# Sequence edits to a minibinder for caltractin

The target is caltractin from Fungi incertae sedis, possibly a single domain of the protein.

Target sequence: MMTNVKSYKASKNTSSKPRRNELTAEQKQEIREAFDLFDTDGSGTIDLKELKVAMRALGFEPKKDEVKKLIAEIDKNGSGTIDFNEFLELMTAKMEEILKAFRLFDDDNTGKISFKNLKRVAKELGENLTDEEIQEMIDEADKDGDGEINEEEFLRVMKKTSLY

Starting minibinder: SRARVIRFRLLAIVLLLLAEYEAKGGEDEEEMKKRIKEALKKIREVMKKIDDDDEIIRKIKEILLEAFKGIPAYEYAKDFLGFDN

A model of the two together, with the target as the first chain:
Amino acid sequence: MMTNVKSYKASKNTSSKPRRNELTAEQKQEIREAFDLFDTDGSGTIDLKELKVAMRALGFEPKKDEVKKLIAEIDKNGSGTIDFNEFLELMTAKMEEILKAFRLFDDDNTGKISFKNLKRVAKELGENLTDEEIQEMIDEADKDGDGEINEEEFLRVMKKTSLY
Amino acid sequence: SRARVIRFRLLAIVLLLLAEYEAKGGEDEEEMKKRIKEALKKIREVMKKIDDDDEIIRKIKEILLEAFKGIPAYEYAKDFLGFDN
Repeated sequence: MMTNVKSYKASKNTSSKPRRNELTAEQKQEIREAFDLFDTDGSGTIDLKELKVAMRALGFEPKKDEVKKLIAEIDKNGSGTIDFNEFLELMTAKMEEILKAFRLFDDDNTGKISFKNLKRVAKELGENLTDEEIQEMIDEADKDGDGEINEEEFLRVMKKTSLY
Repeated sequence: SRARVIRFRLLAIVLLLLAEYEAKGGEDEEEMKKRIKEALKKIREVMKKIDDDDEIIRKIKEILLEAFKGIPAYEYAKDFLGFDN
């Protein structure tokens, strides 16, 4: 089987953008809670000056110019505020980028990253990971103990440092 | 521990960068794979020598960006890795 990412890229160019509403109810609730933390007056909006802090509450470290670019995309009317639906859309897009990597690992479409998936990727990229090291990667991410990595666990792994 | 998490993230980041290389009409997949393998080799050496996670992450980003030097995906890689200049 082809071992590179070519087929994924070719199929995504022209397709609809499924990032909207692909989040689980639990993920949406987490985003709601972060939003509500900064909507202190209950207006249903937060000040765009608080956007960076709200992203950090969700475990994302904004890149240097990322907030400025995101504000330009969202605040077209110059209100200086963002409502929940706009914040949800923003965070959905951010999470979807991470989940794109998840799908590249999960090339057999089981909905999880398996030991086999990790071993394949490591081999393709020339990493000299032993089976023990691969298993340790899984164990670090696998909070429900089923031996594989689901989307929630993968998001948690990817959100813990500024590397992404 | 921390080294394992960083290596897992590294694999994920490289997959995303390769996907963008293909999307930008990447001309030579074998050359890009070669560049990535050399970058990962350098990163492994950095991780052996440095114990400070923040310094390791900074070096990883520099090494990965250098692997894309001189190809169309360079500006995407620069932005993706958090470089503004």

All structures and binding outcomes here are computer predictions, not measurements.

## 1. K33Y

Were the binder to take on K33Y, predicted binding would be about the same. Lys33, in helix 2, only grazes the target's Thr3 and Asn4. Tyrosine rests against target Glu124 and hydrogen-bonds to its backbone, but this brings no clear benefit. The starting design remains the reference.

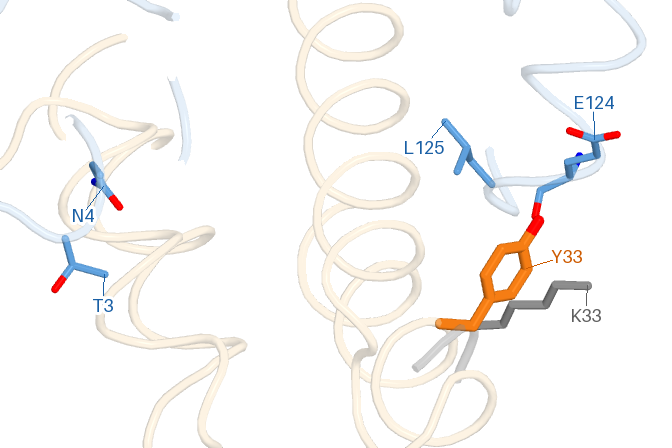
K33Y near target Thr3, Asn4 and Glu124, with the old side chain gray, the new one orange and target residues blue. Each close-up shows one of several predicted models, with close polar atoms joined by dashes; the text goes by what most predictions agree on, which may be fewer bonds.

## 2. F80P

The modelled grip of the F80P variant loosens, and the edit is dropped. Phe80, in helix 4, makes a backbone hydrogen bond to target Lys63, whereas proline merely brushes target Glu97. The binder also shifts, and its Ile13 loses target Leu163. Proline lacks a backbone NH and tends to distort helices, which may explain the movement.

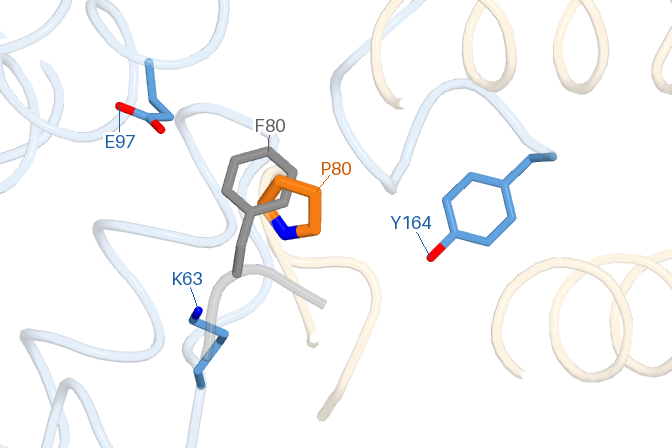
F80P with target Lys63, Glu97 and Tyr164.

## 3. E22D

E22D does essentially nothing to predicted binding and is not retained. Glu22, in helix 1, hardly reaches target Lys9. Aspartate sits against target Tyr8 and Lys9, and binder Glu29 gains a salt bridge to that lysine. These contacts near the target's N-terminus appear to be worth little.

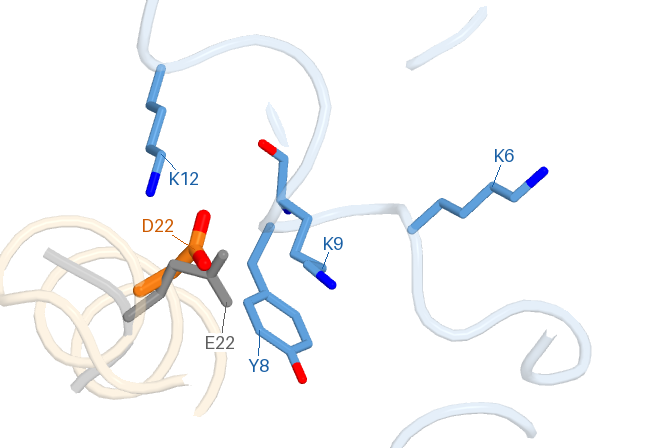
E22D with target Tyr8 and Lys9.

## 4. D79R

According to the structural model, D79R leaves binding about the same, so the reference stands. Reversing this helix 4 charge removes a salt bridge to target Lys69, and arginine finds no stable partner. Binder Phe80 also loses its hydrogen bond to target Lys63, suggesting that this bond alone does not explain design 2.

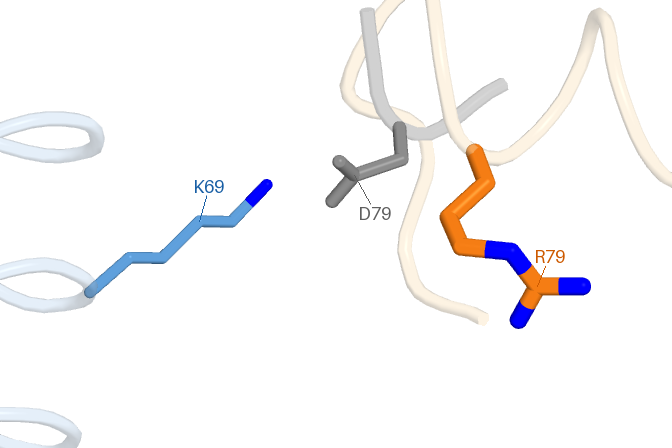
D79R with target Lys69.

## 5. L11Y and Y21F

With L11Y and Y21F, the binder is expected to bind about as tightly, and neither edit is kept. In helix 1, Leu11 contacts target Glu127. Tyrosine hydrogen-bonds to that residue and also reaches target Phe105, Val121, Ala122, Leu125, Leu129 and Met137. Binder Arg7 loses its salt bridge to target Glu133, possibly offsetting the added packing. Binder position 21 has no lasting contact in either form.

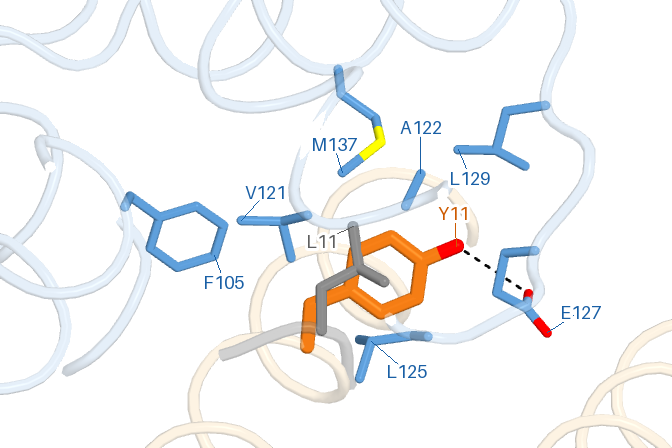
L11Y among target Phe105, Val121, Leu125, Glu127 and Met137.

## 6. E29D

Were the binder to adopt E29D, no real change in binding would be predicted. Glu29, in helix 2, has no consistent target contact, and the shorter aspartate only skims target Met2. The position seems peripheral, and the reference is unchanged.

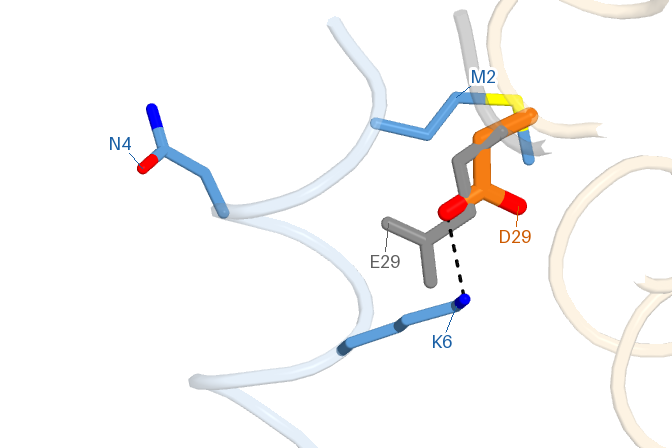
E29D near target Met2, Asn4 and Lys6.

## 7. L81A

The computed grip of the L81A variant weakens, so leucine stays. Leu81, in helix 4, has no stable target contact, and alanine only grazes target Thr161. Binder Tyr76 even gains a hydrogen bond to target Glu97. The contacts do not explain the loss; leucine may support the binder's own fold.

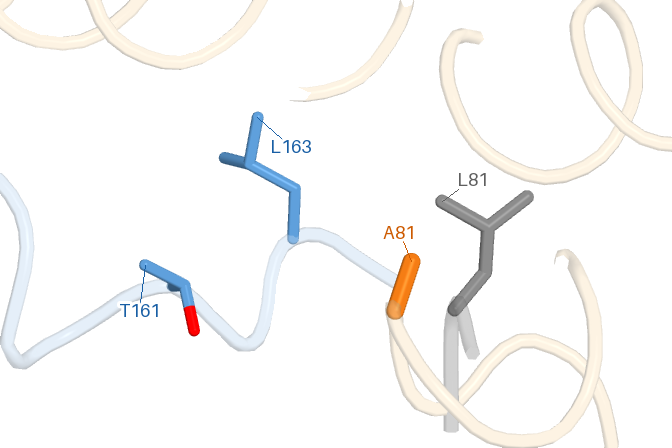
L81A near target Thr161 and Leu163.

## 8. V5I

Relative to the reference, V5I has essentially no effect on predicted binding and is set aside. Val5, early in helix 1, lies against target Glu140. Isoleucine keeps that contact and extends to target Val157, so the site seems to accept an extra carbon without rewarding it.

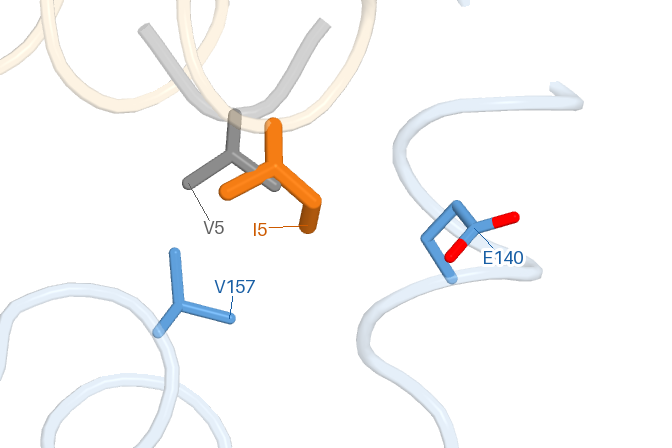
V5I with target Glu140 and Val157.

## 9. D79S

In the structural model, D79S leaves binding largely unaffected, and it is not carried forward. Serine gives up the salt bridge to target Lys69 and makes only glancing contact with target Lys63. Together with design 4, this suggests that the bridge is dispensable.

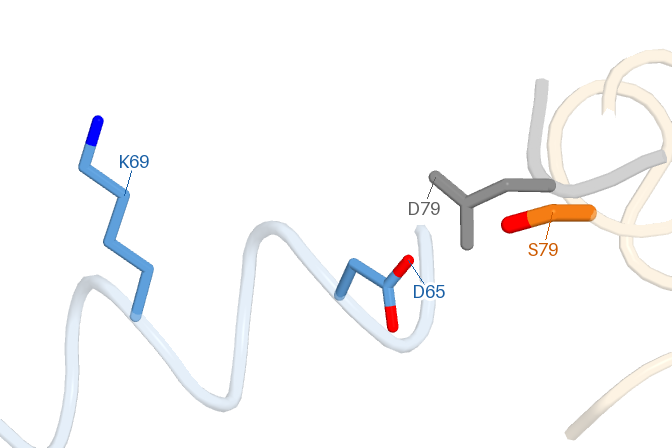
D79S near target Asp65 and Lys69.

## 10. L15G and Y21F

With L15G and Y21F, the binder is expected to bind less tightly, and both edits are discarded. Leu15, in helix 1, nestles against the target's hydrophobic Leu104, Phe105 and Val121, while glycine scarcely reaches Leu104. Binder position 21 again has no lasting contact. Lost packing and glycine's poor helix propensity are plausible causes, although neither edit is tested alone.

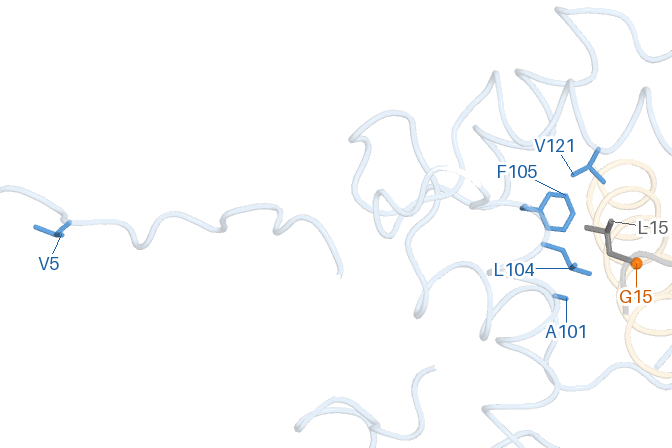
L15G with target Leu104, Phe105 and Val121.

## 11. R4A

Were the binder to take on R4A, the predicted result would be improved binding. Arg4, in helix 1, lies against target Glu136 and Met137 and forms a salt bridge with the glutamate. Alanine touches both residues without the bridge, so the contacts alone do not account for the gain. A small, helix-favoring residue may fit more easily than a long, flexible one. This design becomes the reference.

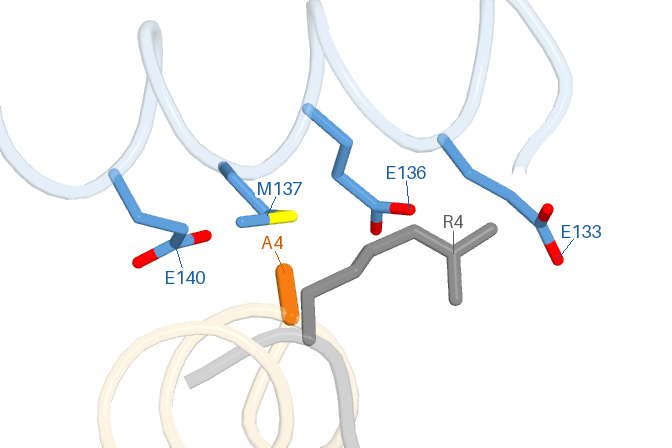
R4A with target Glu136 and Met137.

## 12. I57T and G82D

The predicted grip of the variant carrying I57T and G82D neither tightens nor loosens, and the R4A reference stands. In helix 3, threonine preserves the contact that Ile57 makes with target Leu163. In the binder's terminal loop, Gly82 skims target Lys63 and Lys64, while aspartate settles against Lys63 without forming a salt bridge.

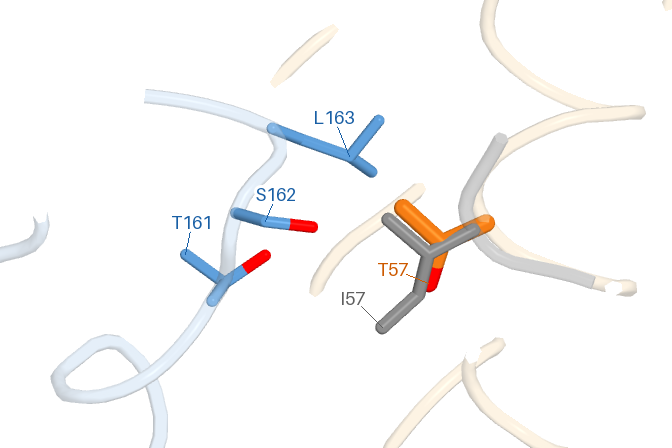
I57T with target Ser162 and Leu163.

## 13. F8L and I13A

Together, F8L and I13A improve predicted binding, and both enter the reference alongside R4A. In helix 1, Phe8 occupies a hydrophobic pocket formed by target Phe105, Leu118, Met137, Ala141, Ile149, Phe154 and Val157. Leucine contacts only Met137 and Phe154 there. Ile13 touches target Leu163 and Tyr164, and alanine keeps Tyr164. Binder Leu16 gains target Glu97, while binder Ala12 loses target Phe154. Smaller side chains may let the helix seat more comfortably, but neither edit can be credited separately.

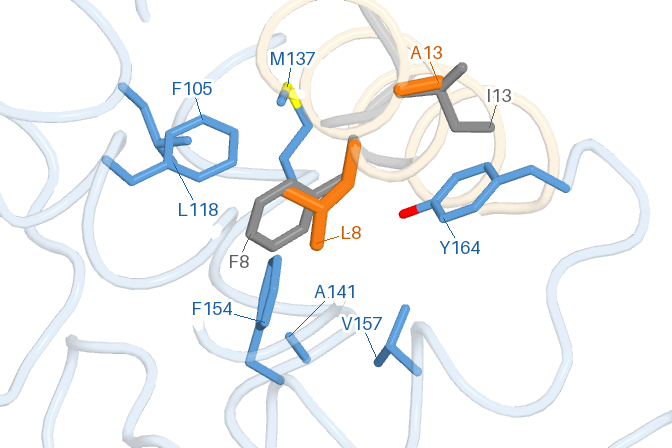
F8L and I13A with target Phe105, Met137, Phe154 and Tyr164.

## 14. K33Y and I57V

According to the model, K33Y with I57V leaves binding much as it is, and neither is adopted. Lys33 has no stable partner, and tyrosine again meets target Glu124 without evident benefit. Valine matches the contacts of Ile57 with target Ser162 and Leu163. As in design 12, a smaller branched residue seems sufficient there.

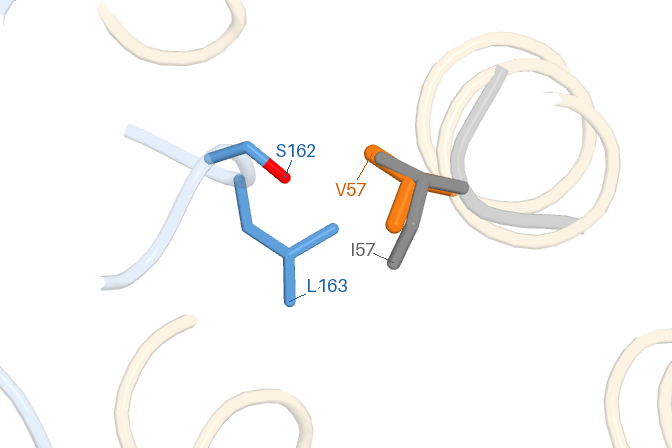
I57V with target Ser162 and Leu163.

## 15. L10R and A12Y

With L10R and A12Y, the binder is expected to bind far less tightly, so the reference is retained. In helix 1, Leu10 only brushes target Leu163, whereas arginine forms a salt bridge with target Glu127. Ala12 faces target Phe105 and Met158; tyrosine loses Phe105 and adds Ile98, Ala101 and Phe154. Binder Leu8 loses target Phe154, and binder Arg7 trades target Glu133 for Glu136. The bulky ring may wedge the helix out of place, though the arginine could also be responsible.

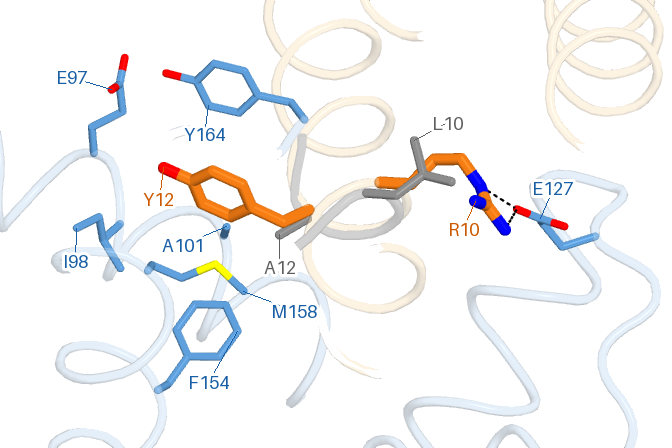
L10R and A12Y with target Ile98, Ala101, Glu127, Phe154 and Met158.

## 16. L16Q and A19I

Were the binder to take on L16Q and A19I, a loss of binding would be predicted, and neither edit is kept. In helix 1, Leu16 lies against target Glu97, Lys100, Ala101 and Tyr164. Glutamine hydrogen-bonds to the Glu97 backbone but loses Lys100. Ala19 grazes target Lys100 and Leu104, while isoleucine meets target Tyr8 and Leu104. Burying a polar amide or crowding the helix could each be costly, and the pair does not distinguish between them.

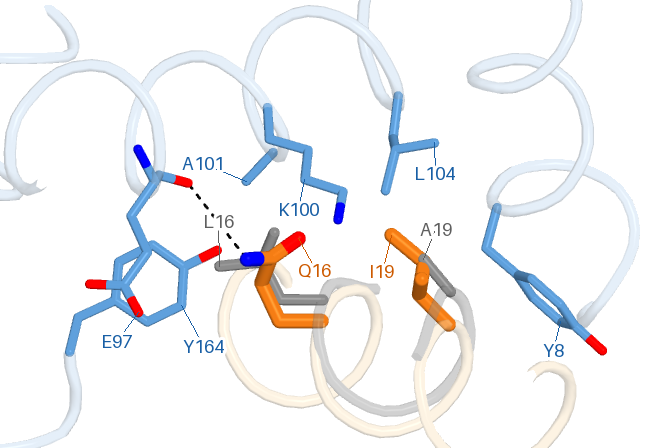
L16Q and A19I with target Tyr8, Glu97, Lys100, Leu104 and Tyr164.

## Final design

The best is design 13, which carries R4A, F8L and I13A. Its predicted binding is far better than that of the starting design, and its interface is modelled with confidence.

Final sequence: SRAAVIRLRLLAAVLLLLAEYEAKGGEDEEEMKKRIKEALKKIREVMKKIDDDDEIIRKIKEILLEAFKGIPAYEYAKDFLGFDN

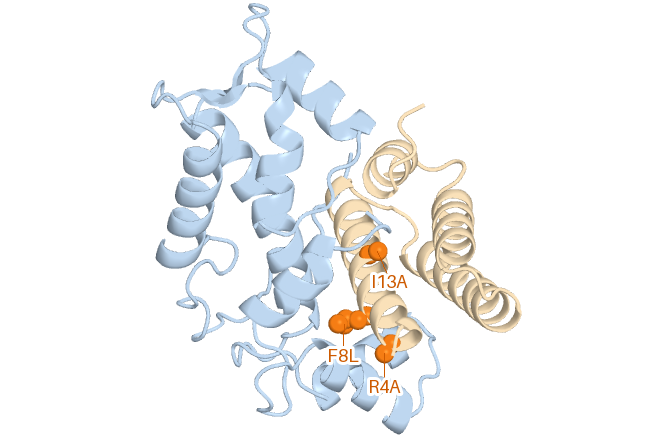
The final complex, with the target pale blue, the binder pale orange and side chains that differ from the start as orange spheres.

## What the target favors

The predictions favor a binder whose helix 1 presents compact, nonpolar side chains to the target's hydrophobic surface. Binder Leu8 meets target Met137 and Phe154, and Ala12 meets target Phe105 and Met158. Binder Leu15 covers target Leu104, Phe105 and Val121, while Leu16 lies by target Ala101 and Tyr164. Alanine is favored at binder position 4, as is alanine at 13 paired with leucine at 8.

Basic binder residues line the edges. Arg7 and Arg44 pair with target Glu133 and Glu127, and Arg9 and Lys61 hydrogen-bond to the target backbone at Val157 and Ser162, although none of the four is tested by an edit. Binder positions 5, 22, 29, 33 and 79 tolerate the substitutions tried, and extra contacts or salt bridges are no guarantee of a predicted gain.

The predictions argue against proline at binder position 80 and alanine at 81. They also disfavor glycine at 15, tyrosine at 12 with arginine at 10, and glutamine at 16 with isoleucine at 19, though this evidence comes only from paired edits.